# An antibody Fv against a lichenan-specific enzyme IIA

Our target was the lichenan-specific phosphotransferase enzyme IIA component from Bacillota. The site was a mostly helical surface, rich in glutamates and dotted with lysine and arginine.

Target sequence: MEEVLMEIIANAGSARSKAMESIVKVKNGHSELAKNSIEEANTFLEKAYNVQTKLIQDEVAGNKTELNLLMVHAQDHLMNAMTVRDLAEEIVEIYERFS

Starting Fv: VH: EVQLQESGPSLVKPSQTLSLTCSVTGDSITSDLWSWIRKFPGNKLEYMGYINDEGKSYYHPSLKSRISITRDTSKNQYYLQLNSVTTEDTATYYCARGSLKYWGQGTSVTVSS VL: DIVLTQSPATLSVTPGDSVSLSCRASQSVRLSLHWYQQKSHESPRLLIKYADILMSGIPSRFSGSGSGTDFTLSINSVETEDFGMYFCQQSRTTLRTFGGGTKLEIK

The two are predicted to dock like this:
């Protein structure tokens, strides 16, 4: 269980890092590299989401998982990374249009 | 100023591998995305794929089993390999920089016996 | 894969006419839609980036509009140098796609 939650956190962290890299790249005039970094962030988010989906499916099938702080923390990291990715996409679009 | 030039054979036999080189001057190939695009007879354009600043390549799904895009940063060149070609791969092949503002002149490749 | 459908396939006009070329995307590309001109034996030339931003050196008779799935390239008072192929291209995904093209030809 702890390894699964740490995998979510690690993948979410990598996704957030790639999303932030995209902003740096577009600020430096490299809009196509920025979009590639967002695609890489999406790949990390998919990995984290697949792990979370497995846990949800297990709970629906009656294999309950007890809620703990590490699980809440993992969800926070995942949701935060998704939000950062979404906003990074918008920032990149703004720079592409007006630069 | 950035310039791109395609080079390679103009005639390739069916079932062989098409190999093309894009030579880039005026900037480093590690500073952007670099693409291969082709234009078929009948004026249809197909985006084939790209290589990023880290050397990782991404391919159109229809080509993924046959295509390879690689680079040599010391020569400031990147390459297209297309395996198992057929007459349907007859096209003008272009290299292009990231935003597709800068294109090479294109190189015509015919696949025939 | 985002499919771009251009219409009409061929547009026959007399110099001085004003024309509109259509590009429809199978799903939203937001503003990430670009227009290219390609004349015989030349590389494609970028005319309009991000739906409506005219590239430097492109005549002001060219303009673009649209967002999401429906986009238009307009040429006000076509000149003889404008005949050729016109392609739309999306960059919403890193694996870009092109429309099928519109041929602008002299009537």
């Amino acid at each position: 269980m702890e390894e699964v939650l740490m995998e979510i956190i690690a993948n979410a962290g990598s996704a957030r890092s790639k999303a932030m890299e995209s902003i740096v790249k577009v600020k430096n005039g490299h809009s196509e590299l920025a979009k590639n970094s967002i695609e890489e962030a999406n790949t990390f988010l998919e990995k984290a989401y697949n792990v979370q989906t497995k846990l949800i499916q297990d709970e629906v099938a009656g294999n309950k998982t007890e809620l703990n702080l590490l699980m809440v923390h993992a969800q926070d990291h995942l949701m935060n990374a998704m939000t950062v990715r979404d906003l990074a996409e918008e920032i990149v679009e703004i720079y592409e249009r007006f630069s | 100023e950035v310039q791109l030039q395609e080079s390679g054979p103009s005639l390739v036999k069916p079932s062989q591998t098409l190999s093309l080189t894009c030579s880039v001057t005026g900037d480093s190939i590690t500073s952007d995305l670099w693409s291969w695009i082709r234009k078929f007879p009948g004026n249809k354009l197909e985006y084939m794929g790209y290589i990023n600043d880290e050397g990782k390549s991404y391919y159109h799904p229809s080509l993924k089993s046959r295509i390879s895009i690689t680079r040599d940063t010391s020569k400031n060149q990147y390459y297209l390999q297309l395996n198992s070609v057929t007459t349907e791969d007859t096209a003008t092949y272009y290299c292009a920089r990231g935003s597709l503002k800068y294109w090479g002149q294109g190189t015509s490749v015919t696949v025939s016996s | 894969d985002i499919v771009l459908t251009q219409s009409p396939a061929t547009l026959s006009v007399t110099p001085g006419d004003s024309v509109s070329l259509s590009c429809r995307a199978s799903q939203s590309v937001r503003l990430s839609l670009h227009w290219y001109q390609q004349k015989s034996h030349e590389s494609p030339r970028l005319l309009i980036k991000y739906a409506d931003i005219l590239m430097s050196g492109i005549p002001s008779r060219f303009s673009g509009s649209g967002s999401g799935t429906d986009f238009t390239l307009s040429i006000n008072s076509v000149e003889t140098e404008d005949f050729g192929m016109y392609f739309c291209q999306q960059s919403r995904t890193t694996l870009r796609t092109f429309g099928g093209g519109t041929k602008l030809e002299i009537k």

Numbering runs sequentially along each chain. Antibody residues carry a VH or VL label, and all others belong to the target. At the start, VH lay against His30, Glu32, Leu33, Asn36 and Glu40, while VL reached Glu32, Lys35, Glu39 and the stretch from Glu89 to Ser99.

Every structure and outcome here was computed, not measured in an assay. Each change was made to the best design so far, the working design, and compared with it.

## VL Arg96→Lys

The VL Arg96→Lys variant was predicted to bind more avidly than the starting Fv, and became the working design. In CDR-L3, the arginine had formed a salt bridge with Glu32 but also sat near the like charge of Lys35. Lysine kept the bridge without that close approach, and nearby VL Thr94 gained hydrogen bonds to Glu39. The smaller charged group probably suited a spot flanked by both an acid and a base.

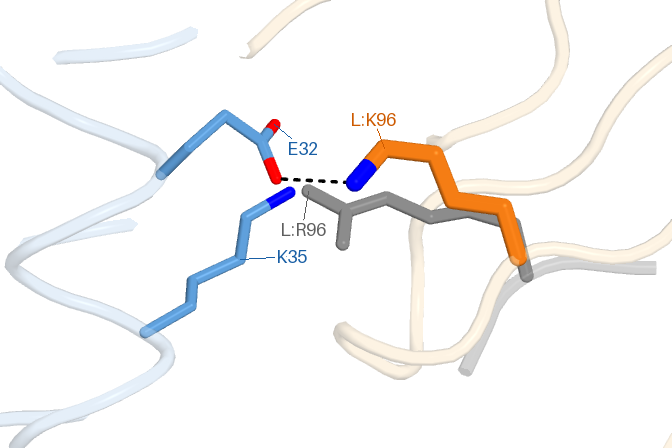
VL Arg96→Lys beside Glu32 and Lys35, with the old side chain gray, the new one orange and target residues blue. The close-ups each come from a single predicted structure, whose polar contacts are dashed; some don't hold up in repeat predictions, and the text doesn't count them.

## VL Tyr50→Val

Following VL Tyr50→Val, predicted binding was enhanced, and we carried the valine forward. This CDR-L2 tyrosine had packed against Glu96 and hydrogen-bonded to it. Valine gave up that bond, but nestled against both Glu96 and Arg97 and kept the backbone hydrogen bond to Arg97. VL Lys49 also regained a bond to the Ser99 backbone, lost in the previous design. A compact side chain may have let the loop settle better.

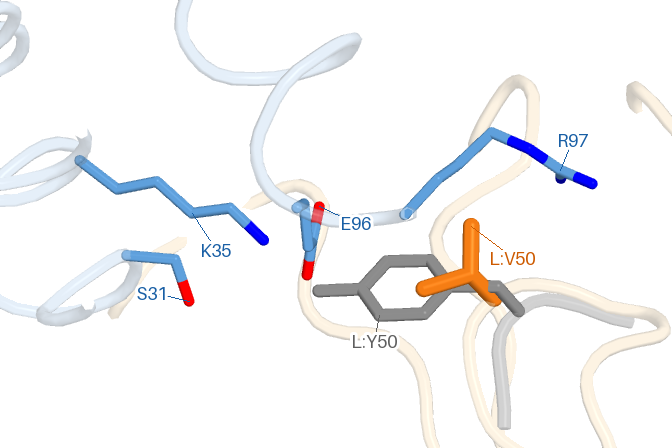
VL Tyr50→Val with the target's Ser31, Lys35, Glu96 and Arg97.

## VL Leu31→Val

With VL Leu31→Val, binding was expected to stay level, so we kept leucine. In CDR-L1, it had only grazed Glu93 and Arg97. Valine packed against Glu93, while the salt bridge from VL Arg92 to Glu89 disappeared, with no net benefit.

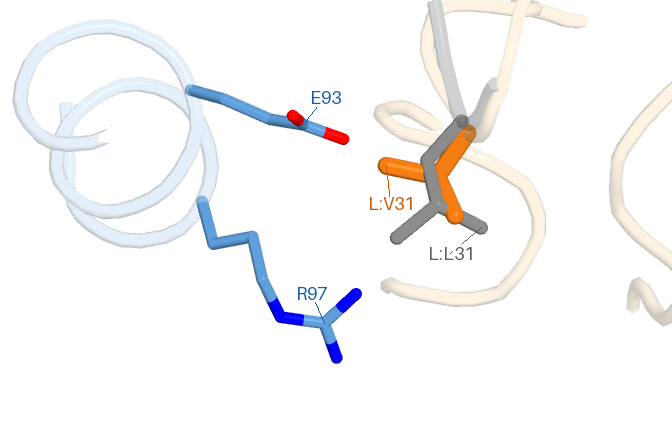
VL Leu31→Val with Glu93 and Arg97.

## VH Gly98→Arg

The VH Gly98→Arg mutant, by prediction, should bind far less avidly than the working design, and was dropped. This CDR-H3 glycine had just brushed Glu32. Arginine might seem a natural partner for that acid, but the complex could not be placed with confidence, so there were no reliable contacts to interpret.

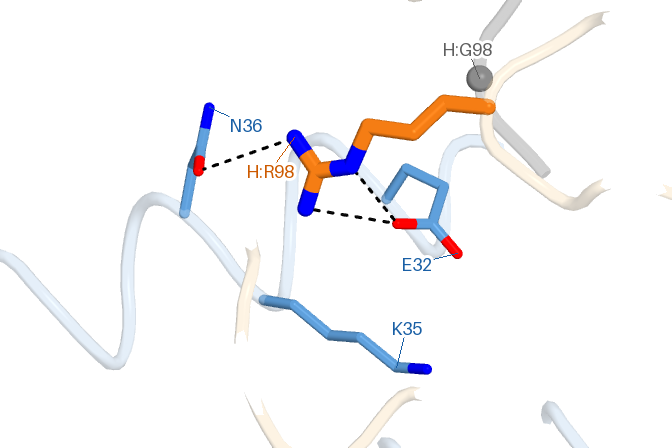
VH Gly98→Arg with Glu32, Lys35 and Asn36.

## VH Asn52→His

After VH Asn52→His, the modelled Fv held the target far more loosely, and asparagine stayed. Both residues hydrogen-bonded to Asn36 from CDR-H2, and histidine added packing there. Next door, however, VH Asp53 lost a salt bridge it had been making with Lys25, and VH Glu54 moved away from Glu21 and Glu40. The ring may have displaced the loop, at a cost that outweighed any relief of repulsion.

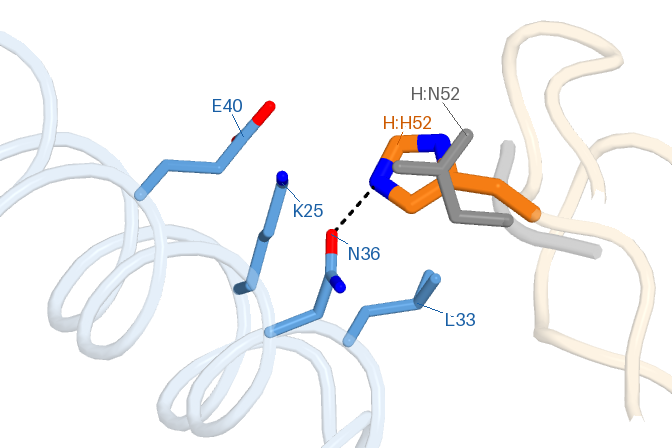
VH Asn52→His with Lys25, Leu33, Asn36 and Glu40.

## VL Lys49→Asn

VL Lys49→Asn came out as neutral for predicted affinity, and was not adopted. The framework lysine had hydrogen-bonded to the backbone of Ser99, whereas the shorter asparagine only skimmed Glu96. The VL Arg92 bridge to Glu89 went too, suggesting that neither contact was essential.

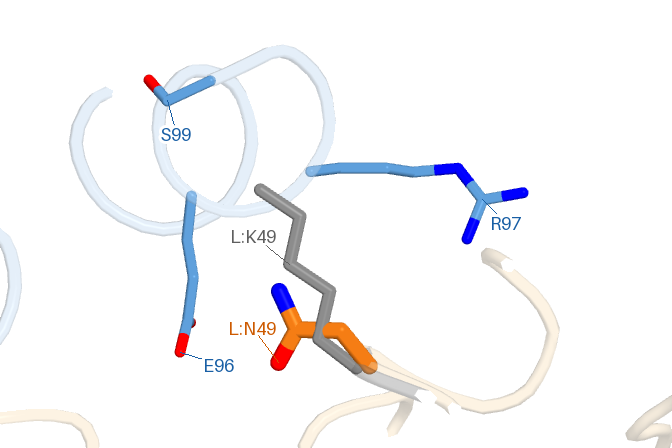
VL Lys49→Asn with Glu96, Arg97 and Ser99.

## VL Leu31→Lys

The VL Leu31→Lys variant was predicted to bind about as well as the working design, which stayed unchanged. Where leucine had lightly touched Glu93 and Arg97, lysine brought a positive charge near Arg97 and formed no salt bridge. This position seemed peripheral enough to tolerate either chemistry.

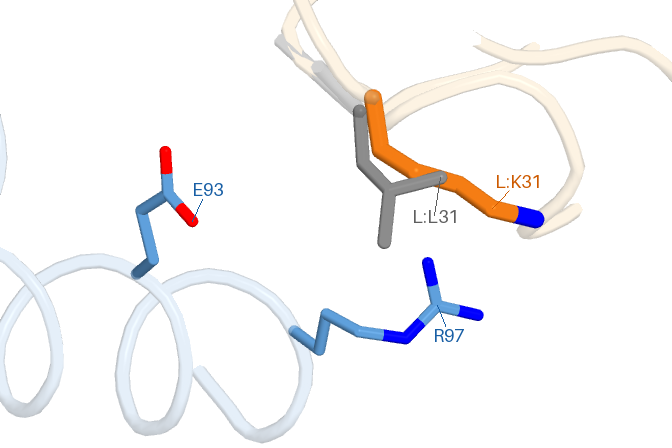
VL Leu31→Lys with Glu93 and Arg97.

## VH Gly98→Asn

Following VH Gly98→Asn, computed binding was greatly reduced, so glycine remained. Asparagine turned a glancing contact with Glu32 into a hydrogen bond, but VL Thr94 lost its hydrogen bonds to Glu39. Making room for a side chain here may have disturbed the fit across both chains.

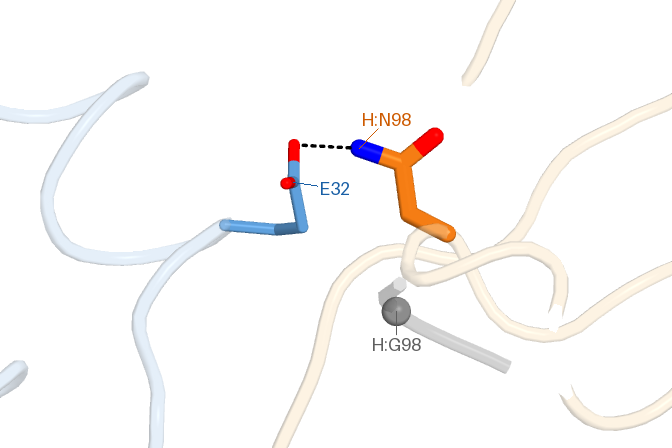
VH Gly98→Asn with Glu32.

## VL Ser91→His

With VL Ser91→His, binding was expected to increase, and this became the working design. The CDR-L3 serine had been hydrogen-bonding to Lys35 and Glu96, with its backbone also engaging Lys35. Histidine preserved all of this, while VL Arg92 lost its bridge to Glu89. The contacts did not explain the gain, although a ring that can both donate and accept hydrogen bonds plausibly suited these opposite charges.

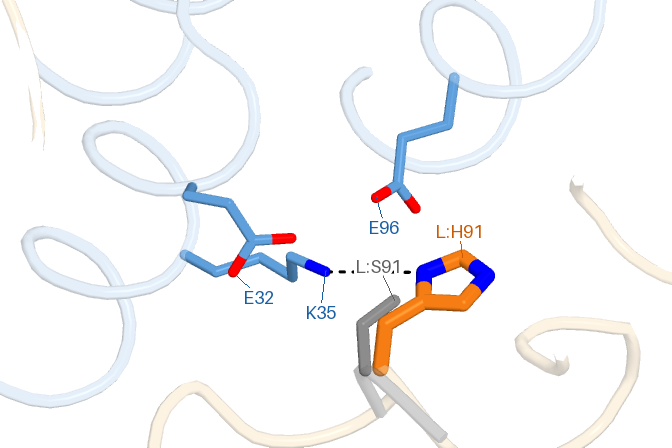
VL Ser91→His with Glu32, Lys35 and Glu96.

## VH Asp53→Val

The VH Asp53→Val mutant was predicted to bind far less avidly, and we set it aside. Aspartate had packed against Leu33, and so did valine, on paper the better partner for a leucine. Yet VH Asn52 lost its hydrogen bond to Asn36, VH Tyr58 lost its bond to Glu40, and VL Lys96 drew near Lys35. Aspartate may have helped shape CDR-H2 in a way that branched, nonpolar valine could not.

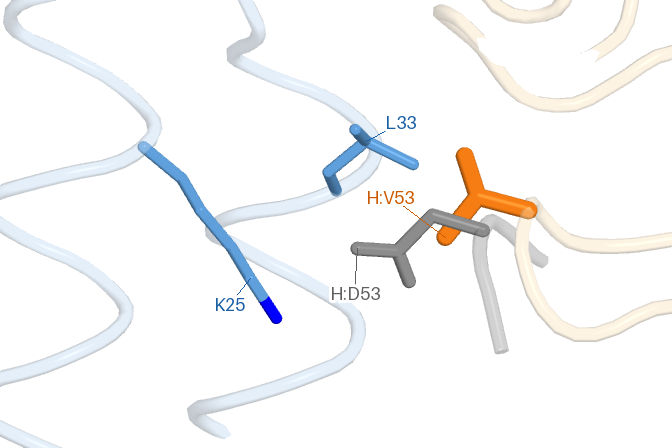
VH Asp53→Val with Lys25 and Leu33.

## VL Val50→Tyr

After VL Val50→Tyr, the modelled Fv held on more loosely, so valine stayed. The restored tyrosine, now in the presence of VL His91, made the same contacts with Glu96 and Arg97 as valine. VH Lys56 gained a salt bridge to Glu40, but VL Lys49 lost its bond to Ser99 and VL Lys96 its packing against Glu32. Again, the smaller residue appeared to seat VL better.

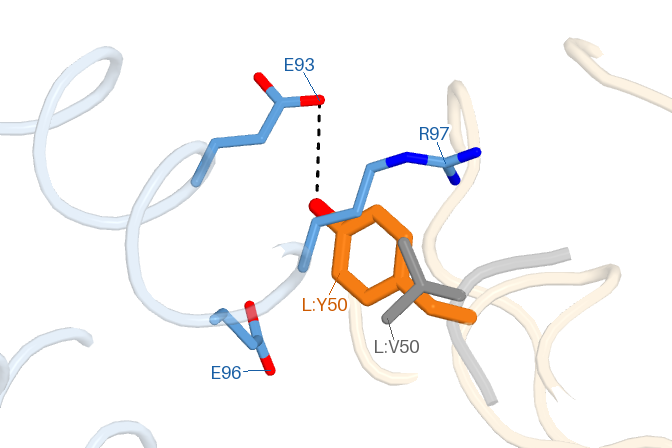
VL Val50→Tyr with Glu93, Glu96 and Arg97.

## VL Val50→Trp

VL Val50→Trp proved strongly affinity-reducing in the prediction, and was discarded. Tryptophan extended the packing to Glu93 but gave up the backbone hydrogen bond to Arg97. VL Asp52 also lost its salt bridge with Arg97, and VL His91 its bond to Glu96. Valine, tyrosine and tryptophan fared progressively worse, which pointed to limited room.

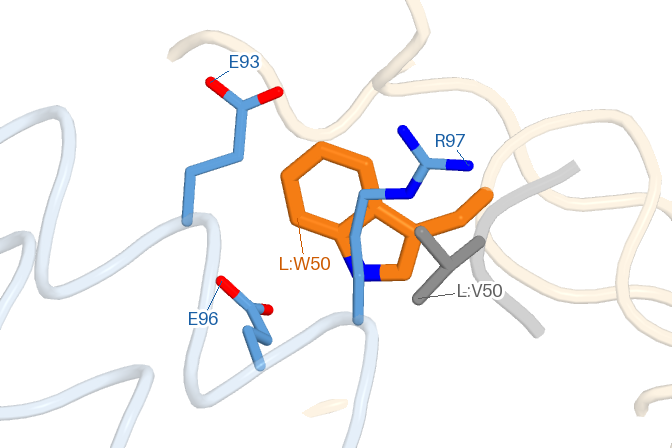
VL Val50→Trp with Glu93, Glu96 and Arg97.

## VL Lys96→Thr

The VL Lys96→Thr variant was predicted to bind far less avidly, and lysine was retained. Lysine had packed against Glu32 and formed a salt bridge with it, while short, uncharged threonine made no lasting contact. VL His91 now leaned on Glu32 and lost its side-chain bonds to Lys35 and Glu96. The lysine's reach and charge probably anchored this part of CDR-L3.

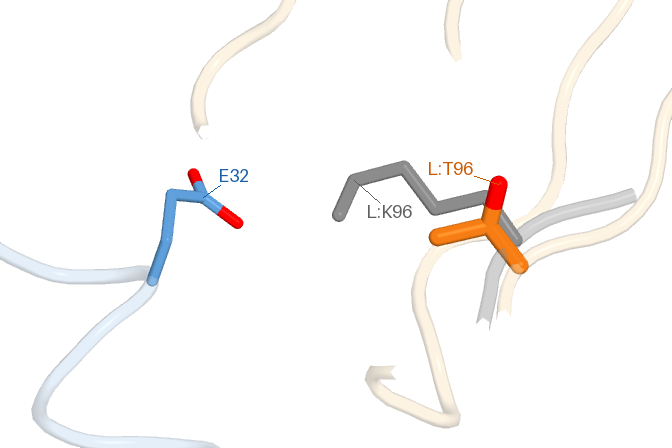
VL Lys96→Thr with Glu32.

## VH Gly98→Arg alongside VL His91

Following VH Gly98→Arg in this newer background, predicted binding again fell sharply, and we kept glycine. This time arginine did engage Glu32, through packing, a salt bridge and a hydrogen bond to its backbone. But VH Ser31 lost its bond to His30, and VH Asn52 its bond to Asn36. As with asparagine, a local gain apparently came at the expense of the wider fit.

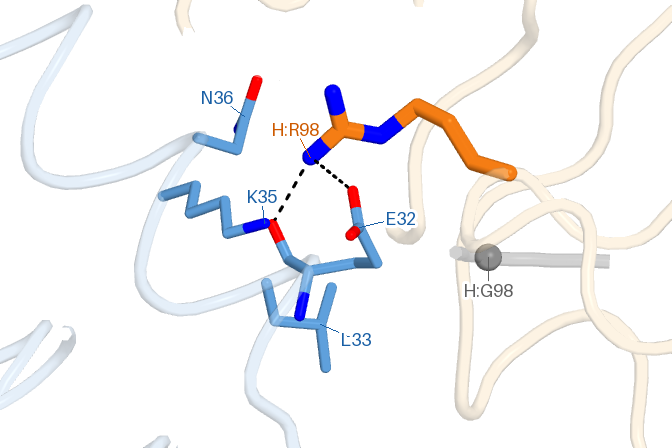
VH Gly98→Arg with Glu32, Leu33, Lys35 and Asn36, the old binder laid onto the new pose.

## VH Ser31→His

With VH Ser31→His, binding was expected to remain level, and serine stayed. Both residues hydrogen-bonded to His30 through the CDR-H1 backbone, which probably explained why the side chain mattered little.

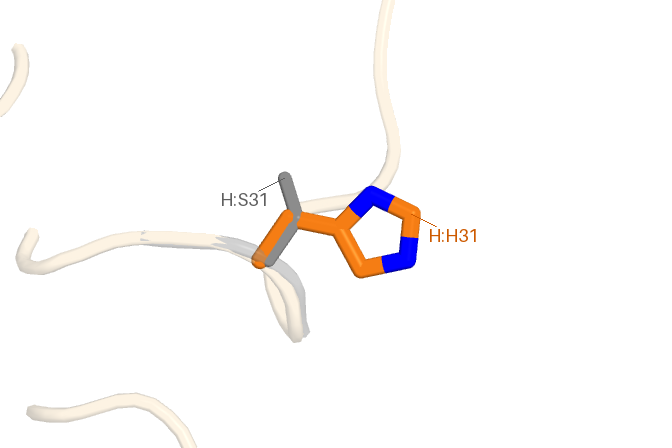
VH Ser31→His, with no target residue close enough to be drawn.

## What this target wanted

The best design combined VL Arg96→Lys, VL Tyr50→Val and VL Ser91→His. It was predicted to bind far better than the starting Fv, with a confidently modelled interface.

Final Fv: VH: EVQLQESGPSLVKPSQTLSLTCSVTGDSITSDLWSWIRKFPGNKLEYMGYINDEGKSYYHPSLKSRISITRDTSKNQYYLQLNSVTTEDTATYYCARGSLKYWGQGTSVTVSS VL: DIVLTQSPATLSVTPGDSVSLSCRASQSVRLSLHWYQQKSHESPRLLIKVADILMSGIPSRFSGSGSGTDFTLSINSVETEDFGMYFCQQHRTTLKTFGGGTKLEIK

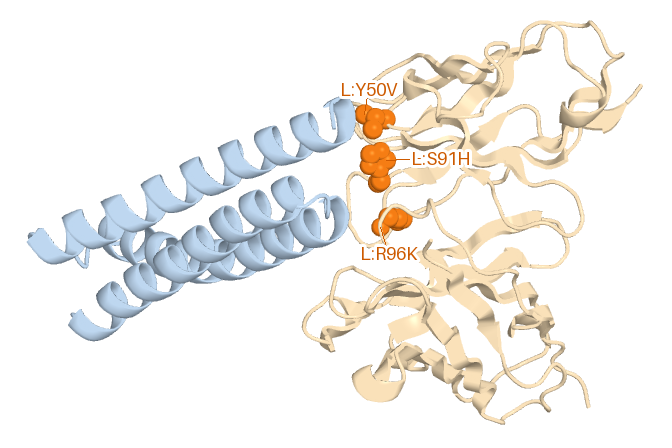
The whole final complex, with the target pale blue, the binder pale orange and side chains that differ from the start as orange spheres.

The predictions favored lysine at VL 96 to pair with Glu32, histidine at VL 91 to link Lys35 and Glu96, and compact valine at VL 50 against Glu96 and Arg97. In VH, they favored keeping glycine at 98 and the small polar residues Asn52 and Asp53, facing Asn36 and Leu33.

Supporting contacts, never changed directly, included VL Arg30 with Glu90 and Glu93, VL Asp52 with Arg97, VL Thr94 with Glu39, and VH Tyr58 with Glu40. VL 31, VL 49 and VH 31 tolerated the changes tried.

The predictions argued against aromatic bulk at VL 50 or VH 52, a short neutral residue at VL 96, valine at VH 53, and added side chains at VH 98. On this surface, a new contact was seldom worth disturbing those already in place.